# Shaping a helical minibinder against ENY2

We start with a minibinder of 94 residues, built from three helices and lying against the largely helical surface of the transcription and mRNA export factor ENY2.

Target sequence: MDPNWKAKDVQMRAVINQKLIETGEKERLKELLRNRLIECGWRDQLKAHCKDVVRKKGLDQVTVDDLVAELTPKGRELVPDDVKKELLQRIKAFLAQQASV

Starting binder: GVDIQDLLDDGFDAIIELAEFLVLVEDPETDEKIADLIGEFLEAIVALVFEAKVKDGKITRKKFKKKLKKAGKKYGKKIKKEVKKDKKKAKKKQ

The two are predicted to dock like this:
């Protein structure tokens, strides 16, 4: 057993995080998620649902946590499969590049 | 061992849950701060999936979900603070 396994885990994660920043992949993944969710109407549809929840419960009775709890089932359901596949495929390709070196 | 696809699916679900906070924000500066925090969470997820891949057979999906939930709570707390700041700014503009 390697006595420094915890330090190696922290170092390994730090290396991966640094590579995501240096290659620009972090920014690409962030923009892909944000732009594709806007383009497919995910954000607008959830905003409409959010307005319904506030209308039914009243502005002064609704917390941020309440809204997120109401949004979660729809937010997950409304993500198109192609947006999910593209994000995950980019992450898989990145990981394969790091492991093969 | 653990199927990387399953771990990525779990990570995606957690990302979407946090991305929902973008729905609650109108200020462009706050929107960008939340997007940055989601990006940091993405980094954490990629690192966790990589760790699970390297430790093939030693990390279960259940253990991965526990680590994922812990990271999600950390970034969720930070994002909620930004949303609350945005709501205070909106009230002052009225």
């Amino acid at each position: 057993m390697d006595p420094n396994w915890k330090a190696k885990d922290v170092q390994m994660r730090a290396v991966i995080n640094q590579k995501l920043i240096e290659t620009g992949e972090k920014e690409r993944l962030k923009e892909l998620l944000r732009n594709r969710l806007i383009e497919c109407g995910w954000r607008d549809q959830l905003k409409a649902h959010c307005k319904d929840v506030v209308r039914k419960k009243g502005l002064d009775q609704v917390t941020v946590d309440d809204l997120v709890a109401e949004l979660t089932p729809k937010g997950r359901e409304l993500v198109p499969d192609d947006v999910k596949k593209e994000l995950l495929q980019r992450i898989k390709a990145f990981l394969a590049q790091q492991a093969s070196v | 061992g653990v199927d990387i696809q399953d771990l990525l699916d779990d990570g995606f679900d957690a990302i979407i849950e946090l991305a929902e906070f973008l729905v609650l924000v109108e200020d462009p500066e706050t929107d960008e701060k939340i997007a940055d925090l989601i990006g940091e969470f993405l980094e954490a997820i990629v690192a966790l999936v990589f760790e699970a891949k390297v430790k093939d057979g030693k990390i279960t999906r259940k253990k991965f979900k526990k680590k994922l939930k812990k990271a999600g709570k950390k970034y969720g707390k930070k994002i909620k603070k930004e949303v609350k700041k945005d709501k205070k700014k909106a009230k002052k503009k009225q």

The binder's first helix sets Leu8, Phe12, Phe21 and Leu24 against hydrophobic parts of ENY2. Its second helix brings Val46 and Phe50 to a patch around the target's Leu95, along with acidic residues that face lysines and arginines. Its third helix reaches the target near Val64 and Asp65.

Every structure and every rise or fall in binding here comes from computation, with no measurement to confirm it. In each round we swap one binder residue and compare the result with the template, meaning the best design so far.

## Round 1: V46L

Val46, on the binder's second helix, nestles among the target's Leu20, Ile91, Phe94 and Leu95. Leucine is also hydrophobic, but a carbon larger.

Computed binding goes down. Leu46 keeps the same neighbours, while the binder's distant Val83 lets go of the target's Val64. The local contacts don't explain the drop, though the pocket may be too snug for leucine.

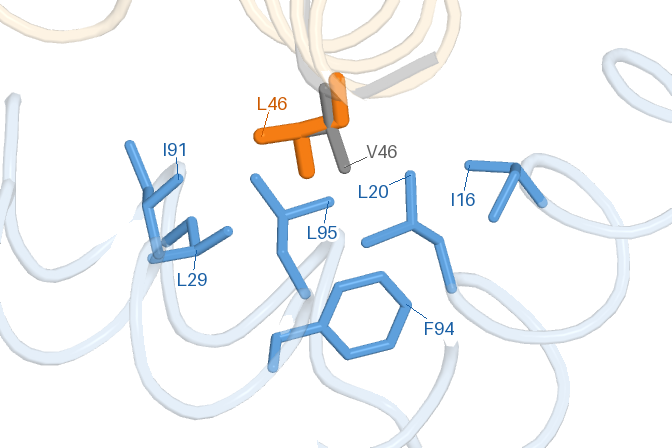
V46L among the target's Leu20, Ile91, Phe94 and Leu95, with the old side chain gray, the new one orange and target residues blue. Only one of the repeated predictions is pictured each time, with dashes for its possible hydrogen bonds; the discussion ignores those that don't recur across predictions.

## Round 2: I15F

On the first helix, Ile15 rests against the target's Leu33. We put an aromatic ring in its place.

The predicted effect is neutral. Phe15 holds Leu33 and reaches the target's Leu87 too, but binder Val23 loses the target's Trp42, and Val83 again loses Val64. Gains and losses may simply cancel.

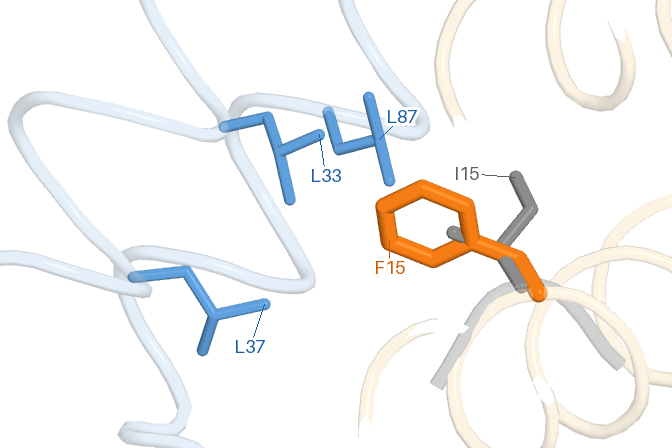
I15F beside the target's Leu33, Leu37 and Leu87.

## Round 3: A19E

Ala19, further along that helix, only grazes the target's Trp42. Glutamate adds both length and a negative charge.

This variant underperforms badly in silico, and it cannot be placed reliably on the target. Probably the swap forces a charge into a tight, mostly hydrophobic space. A residue with little contact need not have room around it.

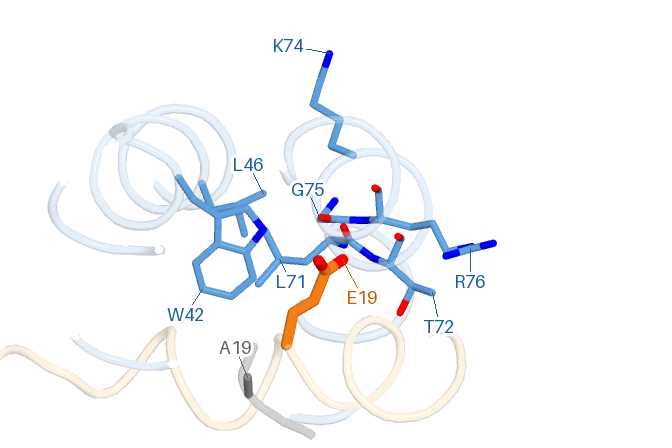
A19E laid onto the template's pose, near the target's Trp42, Leu46 and Leu71.

## Round 4: E43L

The binder's Glu43 lies along the target's Asn17, Leu20 and Ile21 and forms a salt bridge with Lys26. Leucine takes the charge away.

Computed binding holds about level. Leu43 leans on Leu20, Ile21 and Lys26, giving up Asn17 and the salt bridge. This site has both polar and hydrophobic character, so nonpolar contact plausibly makes up for the lost pairing.

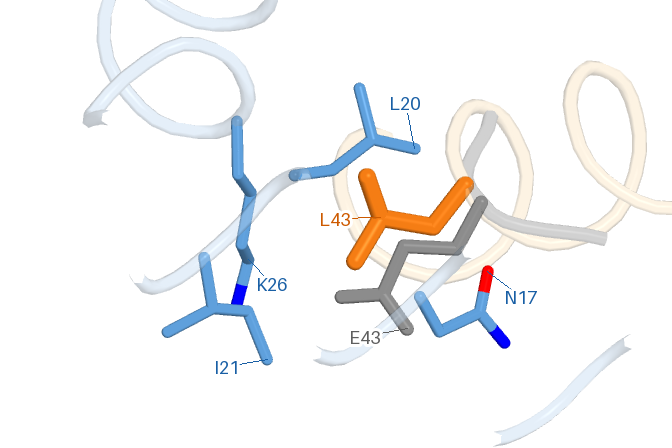
E43L with the target's Asn17, Leu20, Ile21 and Lys26.

## Round 5: F50I

Phe50, on the second helix, spans the target's Met12, Ile16, Leu95 and Gln98. Isoleucine is smaller and branches close to the backbone.

The modelled interface deteriorates sharply, leaving no dependable binding arrangement. The broad ring seems to bridge the target's first and last helices in a way that isoleucine cannot, hydrophobic though it is.

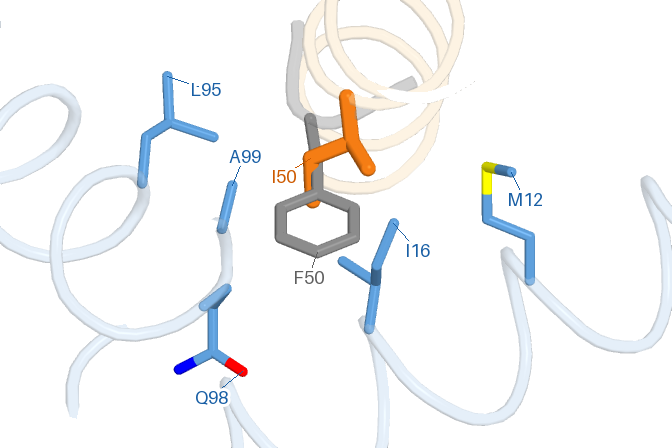
F50I amid the target's Met12, Ile16, Leu95 and Gln98.

## Round 6: L8N

Near the start of the binder, Leu8 touches the target's Leu88, Ile91 and Lys92. Asparagine has a similar shape but a polar tip.

Here the predicted effect is negative. Asn8 retains only Leu88, and the binder's nearby Phe12 loses its own contact with that leucine. An amide is likely a poor partner for this greasy surface.

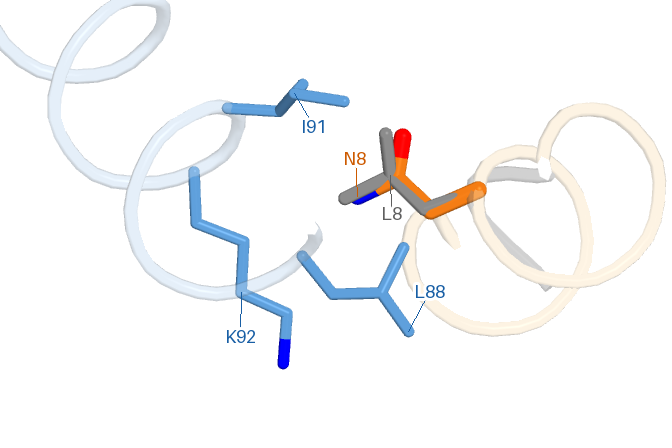
L8N facing the target's Leu88, Ile91 and Lys92.

## Round 7: L24R

Leu24 closes the binder's first helix and meets the target's Leu67. Arginine is longer and positively charged.

Computed binding goes down steeply, and the way the two proteins fit becomes uncertain. The surroundings are largely nonpolar, so the arginine would presumably shed water with little to compensate its charge.

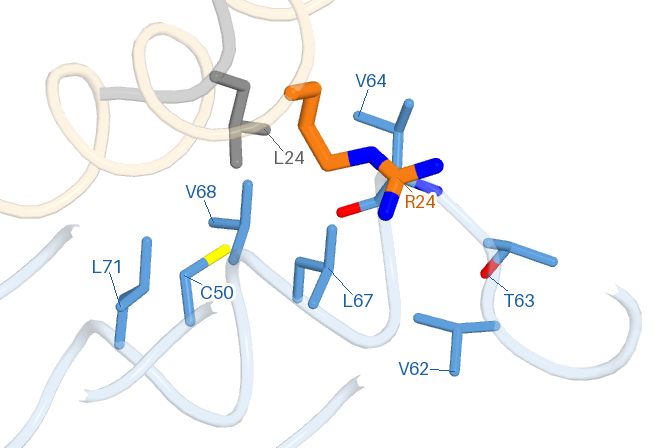
L24R laid onto the template's pose, near the target's Cys50, Val64, Leu67 and Leu71.

## Round 8: D31E

Asp31, early in the second helix, forms salt bridges with the target's Arg34 and Arg43. Glutamate carries the same charge one carbon further out.

In silico, the variant performs much like the template. Glu31 loses Arg34 but keeps the bridge to Arg43 and lies against that side chain. These flexible arginines appear to accept an acid of either length.

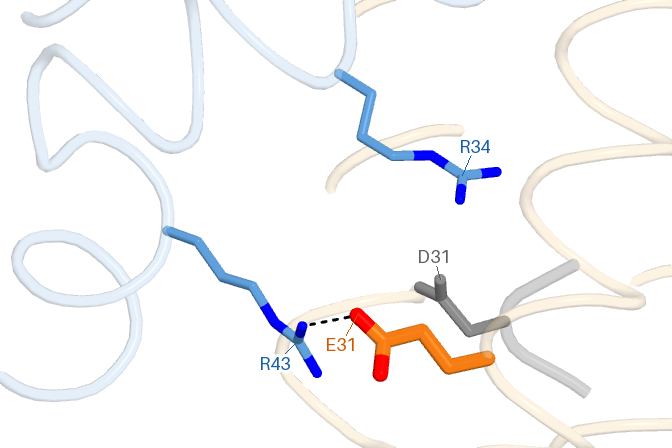
D31E with the target's Arg34 and Arg43.

## Round 9: F21W

The binder's Phe21 covers the target's Val64 and Val68. Tryptophan offers a larger ring system.

The modelled interface is essentially unchanged. Trp21 covers the same valines and finds no new partner, suggesting that there is room for the extra bulk but no reward for it.

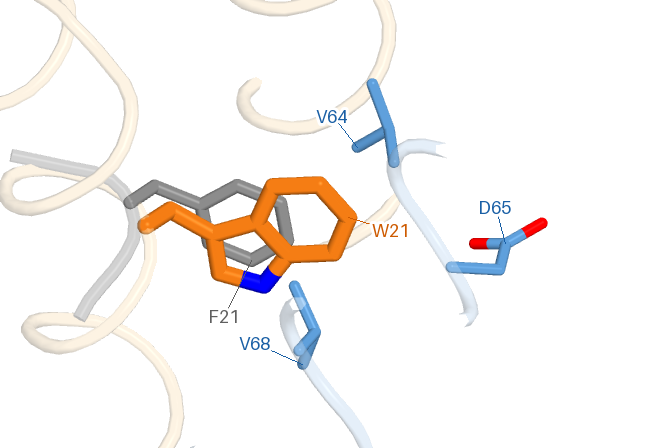
F21W over the target's Val64, Asp65 and Val68.

## Round 10: D36L

Asp36, on the second helix, makes a salt bridge with the target's Lys30. Leucine replaces the acid with a hydrocarbon.

The variant underperforms in silico, and its position on the target is no longer well defined. Losing the bridge is the likely cause. Unlike the leucine at binder position 43, this one may have no hydrophobic surface to fall back on.

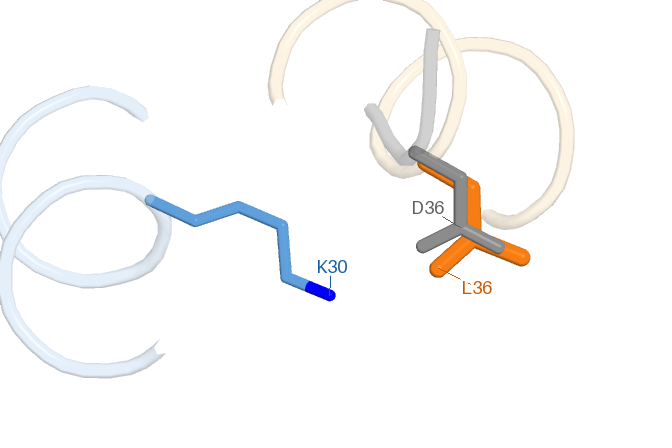
D36L opposite the target's Lys30.

## Round 11: E40D

One turn along, the binder's Glu40 just brushes the target's Lys26. Aspartate shortens the side chain and keeps its charge.

Computed binding goes up. Asp40 forms a salt bridge with Lys26, perhaps because the shorter, less mobile side chain holds its carboxylate in a better spot. We carry E40D forward in the template.

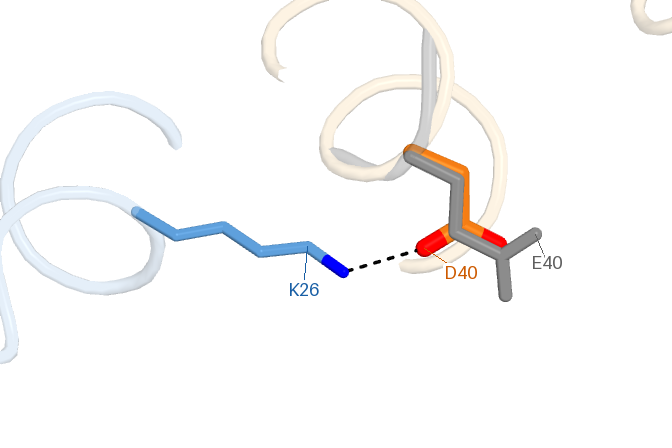
E40D next to the target's Lys26.

## Round 12: Q5K

The binder's Gln5 makes a hydrogen bond to the target's Lys92. The swap puts a positive charge there.

The modelled interface deteriorates. Lys5 makes no lasting contact with ENY2. Glutamine can accept a hydrogen bond from a lysine, whereas another lysine cannot and is probably repelled.

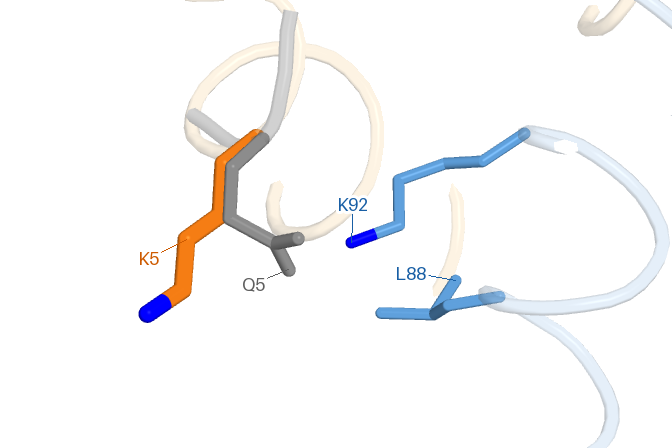
Q5K near the target's Leu88 and Lys92.

## Round 13: F21E

We return to Phe21, which in the current template rests on the target's Val68. This time we trade the ring for an acid.

The predicted effect is strongly negative, and no trustworthy pose emerges. Together with the tolerated tryptophan, this suggests that the valine patch wants a broad nonpolar cover, which glutamate cannot supply.

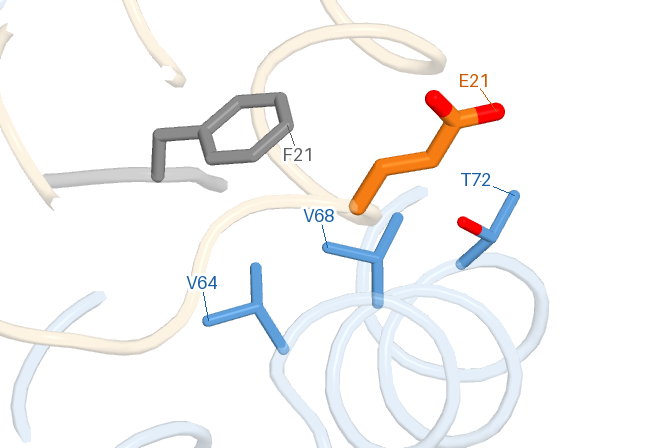
F21E laid onto the template's pose, by the target's Val64, Val68 and Thr72.

## Round 14: I38T

Ile38, on the second helix, has only a glancing contact with the target's Leu33. Threonine is also branched, but smaller and polar.

Computed binding goes down a long way, and the docking becomes unreliable. So slight a contact doesn't account for that. Ile38 may help hold the binder's own helices in register.

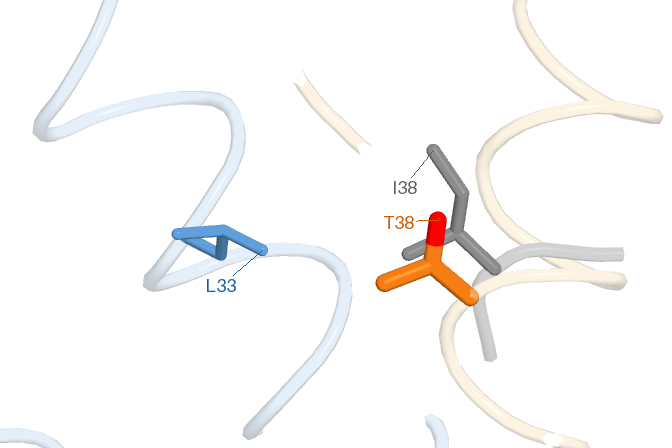
I38T close to the target's Leu33.

## Round 15: E20V

The binder's Glu20 lies against the target's Trp42, Leu71 and Thr72, with a hydrogen bond to the threonine. Valine can make no such bond with its side chain.

This design outperforms the template in silico. Val20 keeps Trp42 and Leu71 and gives up Thr72. The binder's Asp13 now touches the target's Arg76 and makes a backbone hydrogen bond with it, and binder Ile16 meets the target's Gly75. Meanwhile binder Val23 loses the target's Leu71, and Val83 loses Val64.

Removing a charge from a hydrophobic setting is probably worth more than the lost bond. E20V joins E40D in the template.

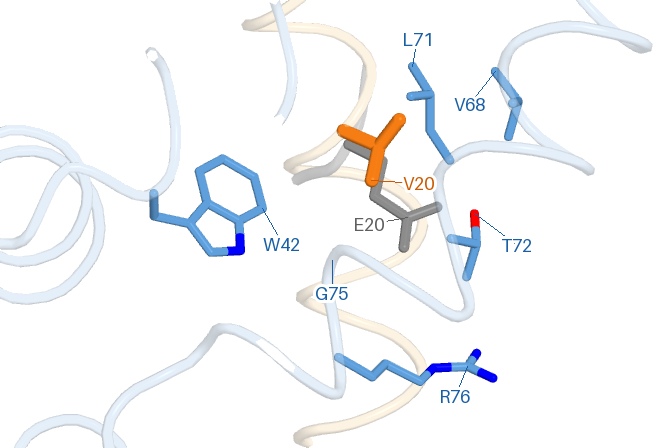
E20V among the target's Trp42, Leu71, Thr72 and Arg76.

## Round 16: A44S

Ala44, on the second helix, has no persistent contact with ENY2. Serine adds a hydroxyl group.

Computed binding hardly moves. Ser44 also stays clear of the target, as we might expect for a small change outside the interface, and the template keeps its alanine.

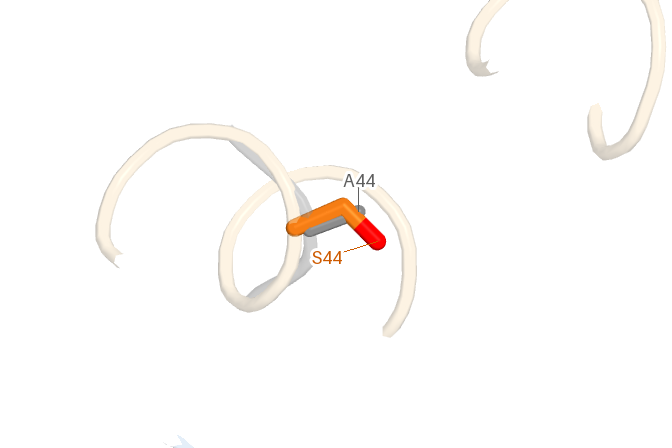
A44S, with no target residue near enough to be drawn.

## Round 17: F12L

The binder's Phe12 sits in a pocket lined by the target's Val79, Lys84, Leu87 and Leu88. Leucine is a smaller hydrophobic residue.

The modelled interface deteriorates severely. Leu12 touches only Lys84, and the binder's Asp9 loses its salt bridge to that lysine. The ring apparently fills the pocket and steadies the neighbouring charge pair as well.

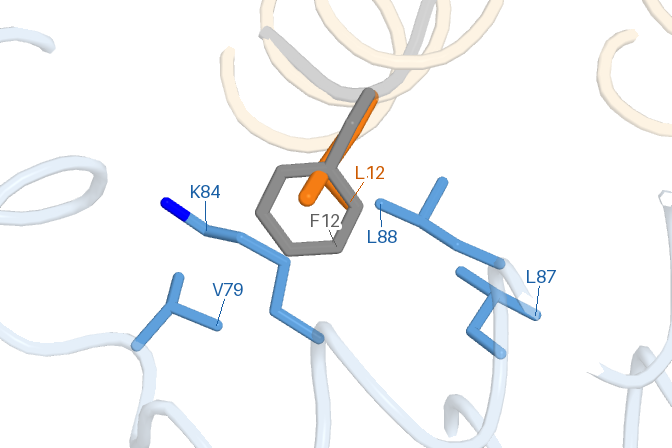
F12L with the target's Val79, Lys84, Leu87 and Leu88.

## Round 18: E43Q

Back to Glu43, which now contacts the target's Asn17 and Leu20 and still forms its salt bridge with Lys26. Glutamine keeps the shape and drops the charge.

The predicted effect is positive. Gln43 retains those neighbours and makes hydrogen bonds to Lys26 and to the backbone of Asn17. Elsewhere, binder Val83 regains the target's Val64, while binder Val25 loses a backbone hydrogen bond with the target's Arg43.

Leucine had already hinted that the charge was dispensable, and Asp40 now supplies an acid for Lys26. Glutamine's likely advantage is that its amide can donate a hydrogen bond to the backbone, which neither glutamate nor leucine can do with its side chain. We keep E43Q.

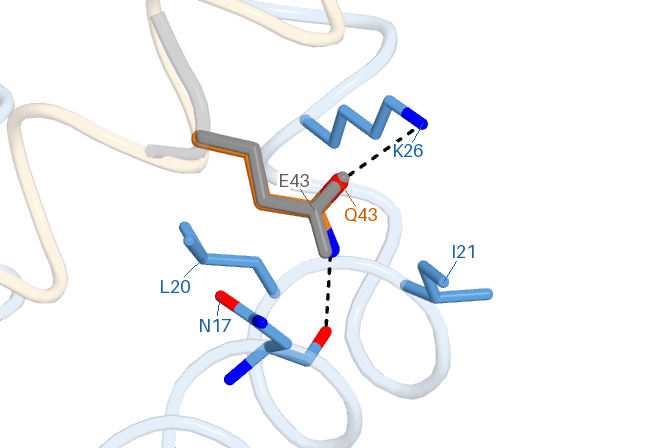
E43Q alongside the target's Asn17, Leu20, Ile21 and Lys26.

## The resulting design

The best design overall is E20V+E40D+E43Q. It outperforms the starting binder by a wide margin in silico, and its interface is predicted with confidence.

Final binder: GVDIQDLLDDGFDAIIELAVFLVLVEDPETDEKIADLIGDFLQAIVALVFEAKVKDGKITRKKFKKKLKKAGKKYGKKIKKEVKKDKKKAKKKQ

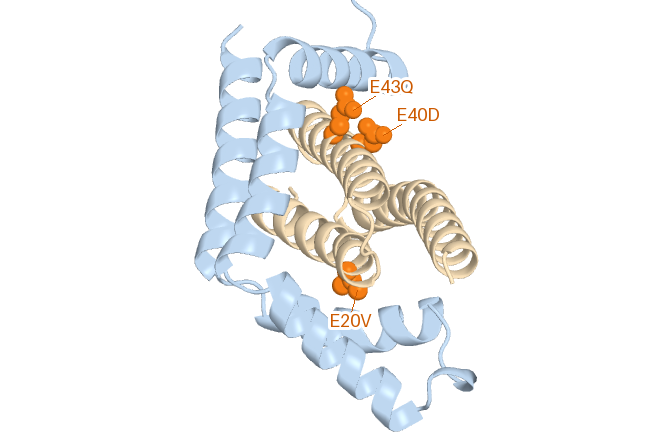
The whole final complex, with ENY2 pale blue, the binder pale orange and the side chains changed by E20V+E40D+E43Q as orange spheres.

## What ENY2 wants from a binder

The predictions favor aromatic anchors at binder positions 12, 21 and 50. Phenylalanine serves at all three, and tryptophan is also accepted at 21. Around them they favor aliphatic side chains of the fitting size: leucine at 8 and 24, valine at 20 and 46, and isoleucine at 38, with alanine kept at 19.

Toward the target's basic residues, they favor acids or amides on the binder. That means aspartate at 36 for Lys30, aspartate at 40 and glutamine at 43 for Lys26, either acid at 31 for Arg43, and glutamine at 5 for Lys92.

They weigh against charges at binder positions 19, 20, 21 and 24, polar replacements at 8 and 38, and a lysine facing the target's Lys92. Above all, hydrophobic residues are not interchangeable here: enlarging Val46 lowers predicted binding, and shrinking Phe12 or Phe50 lowers it far more.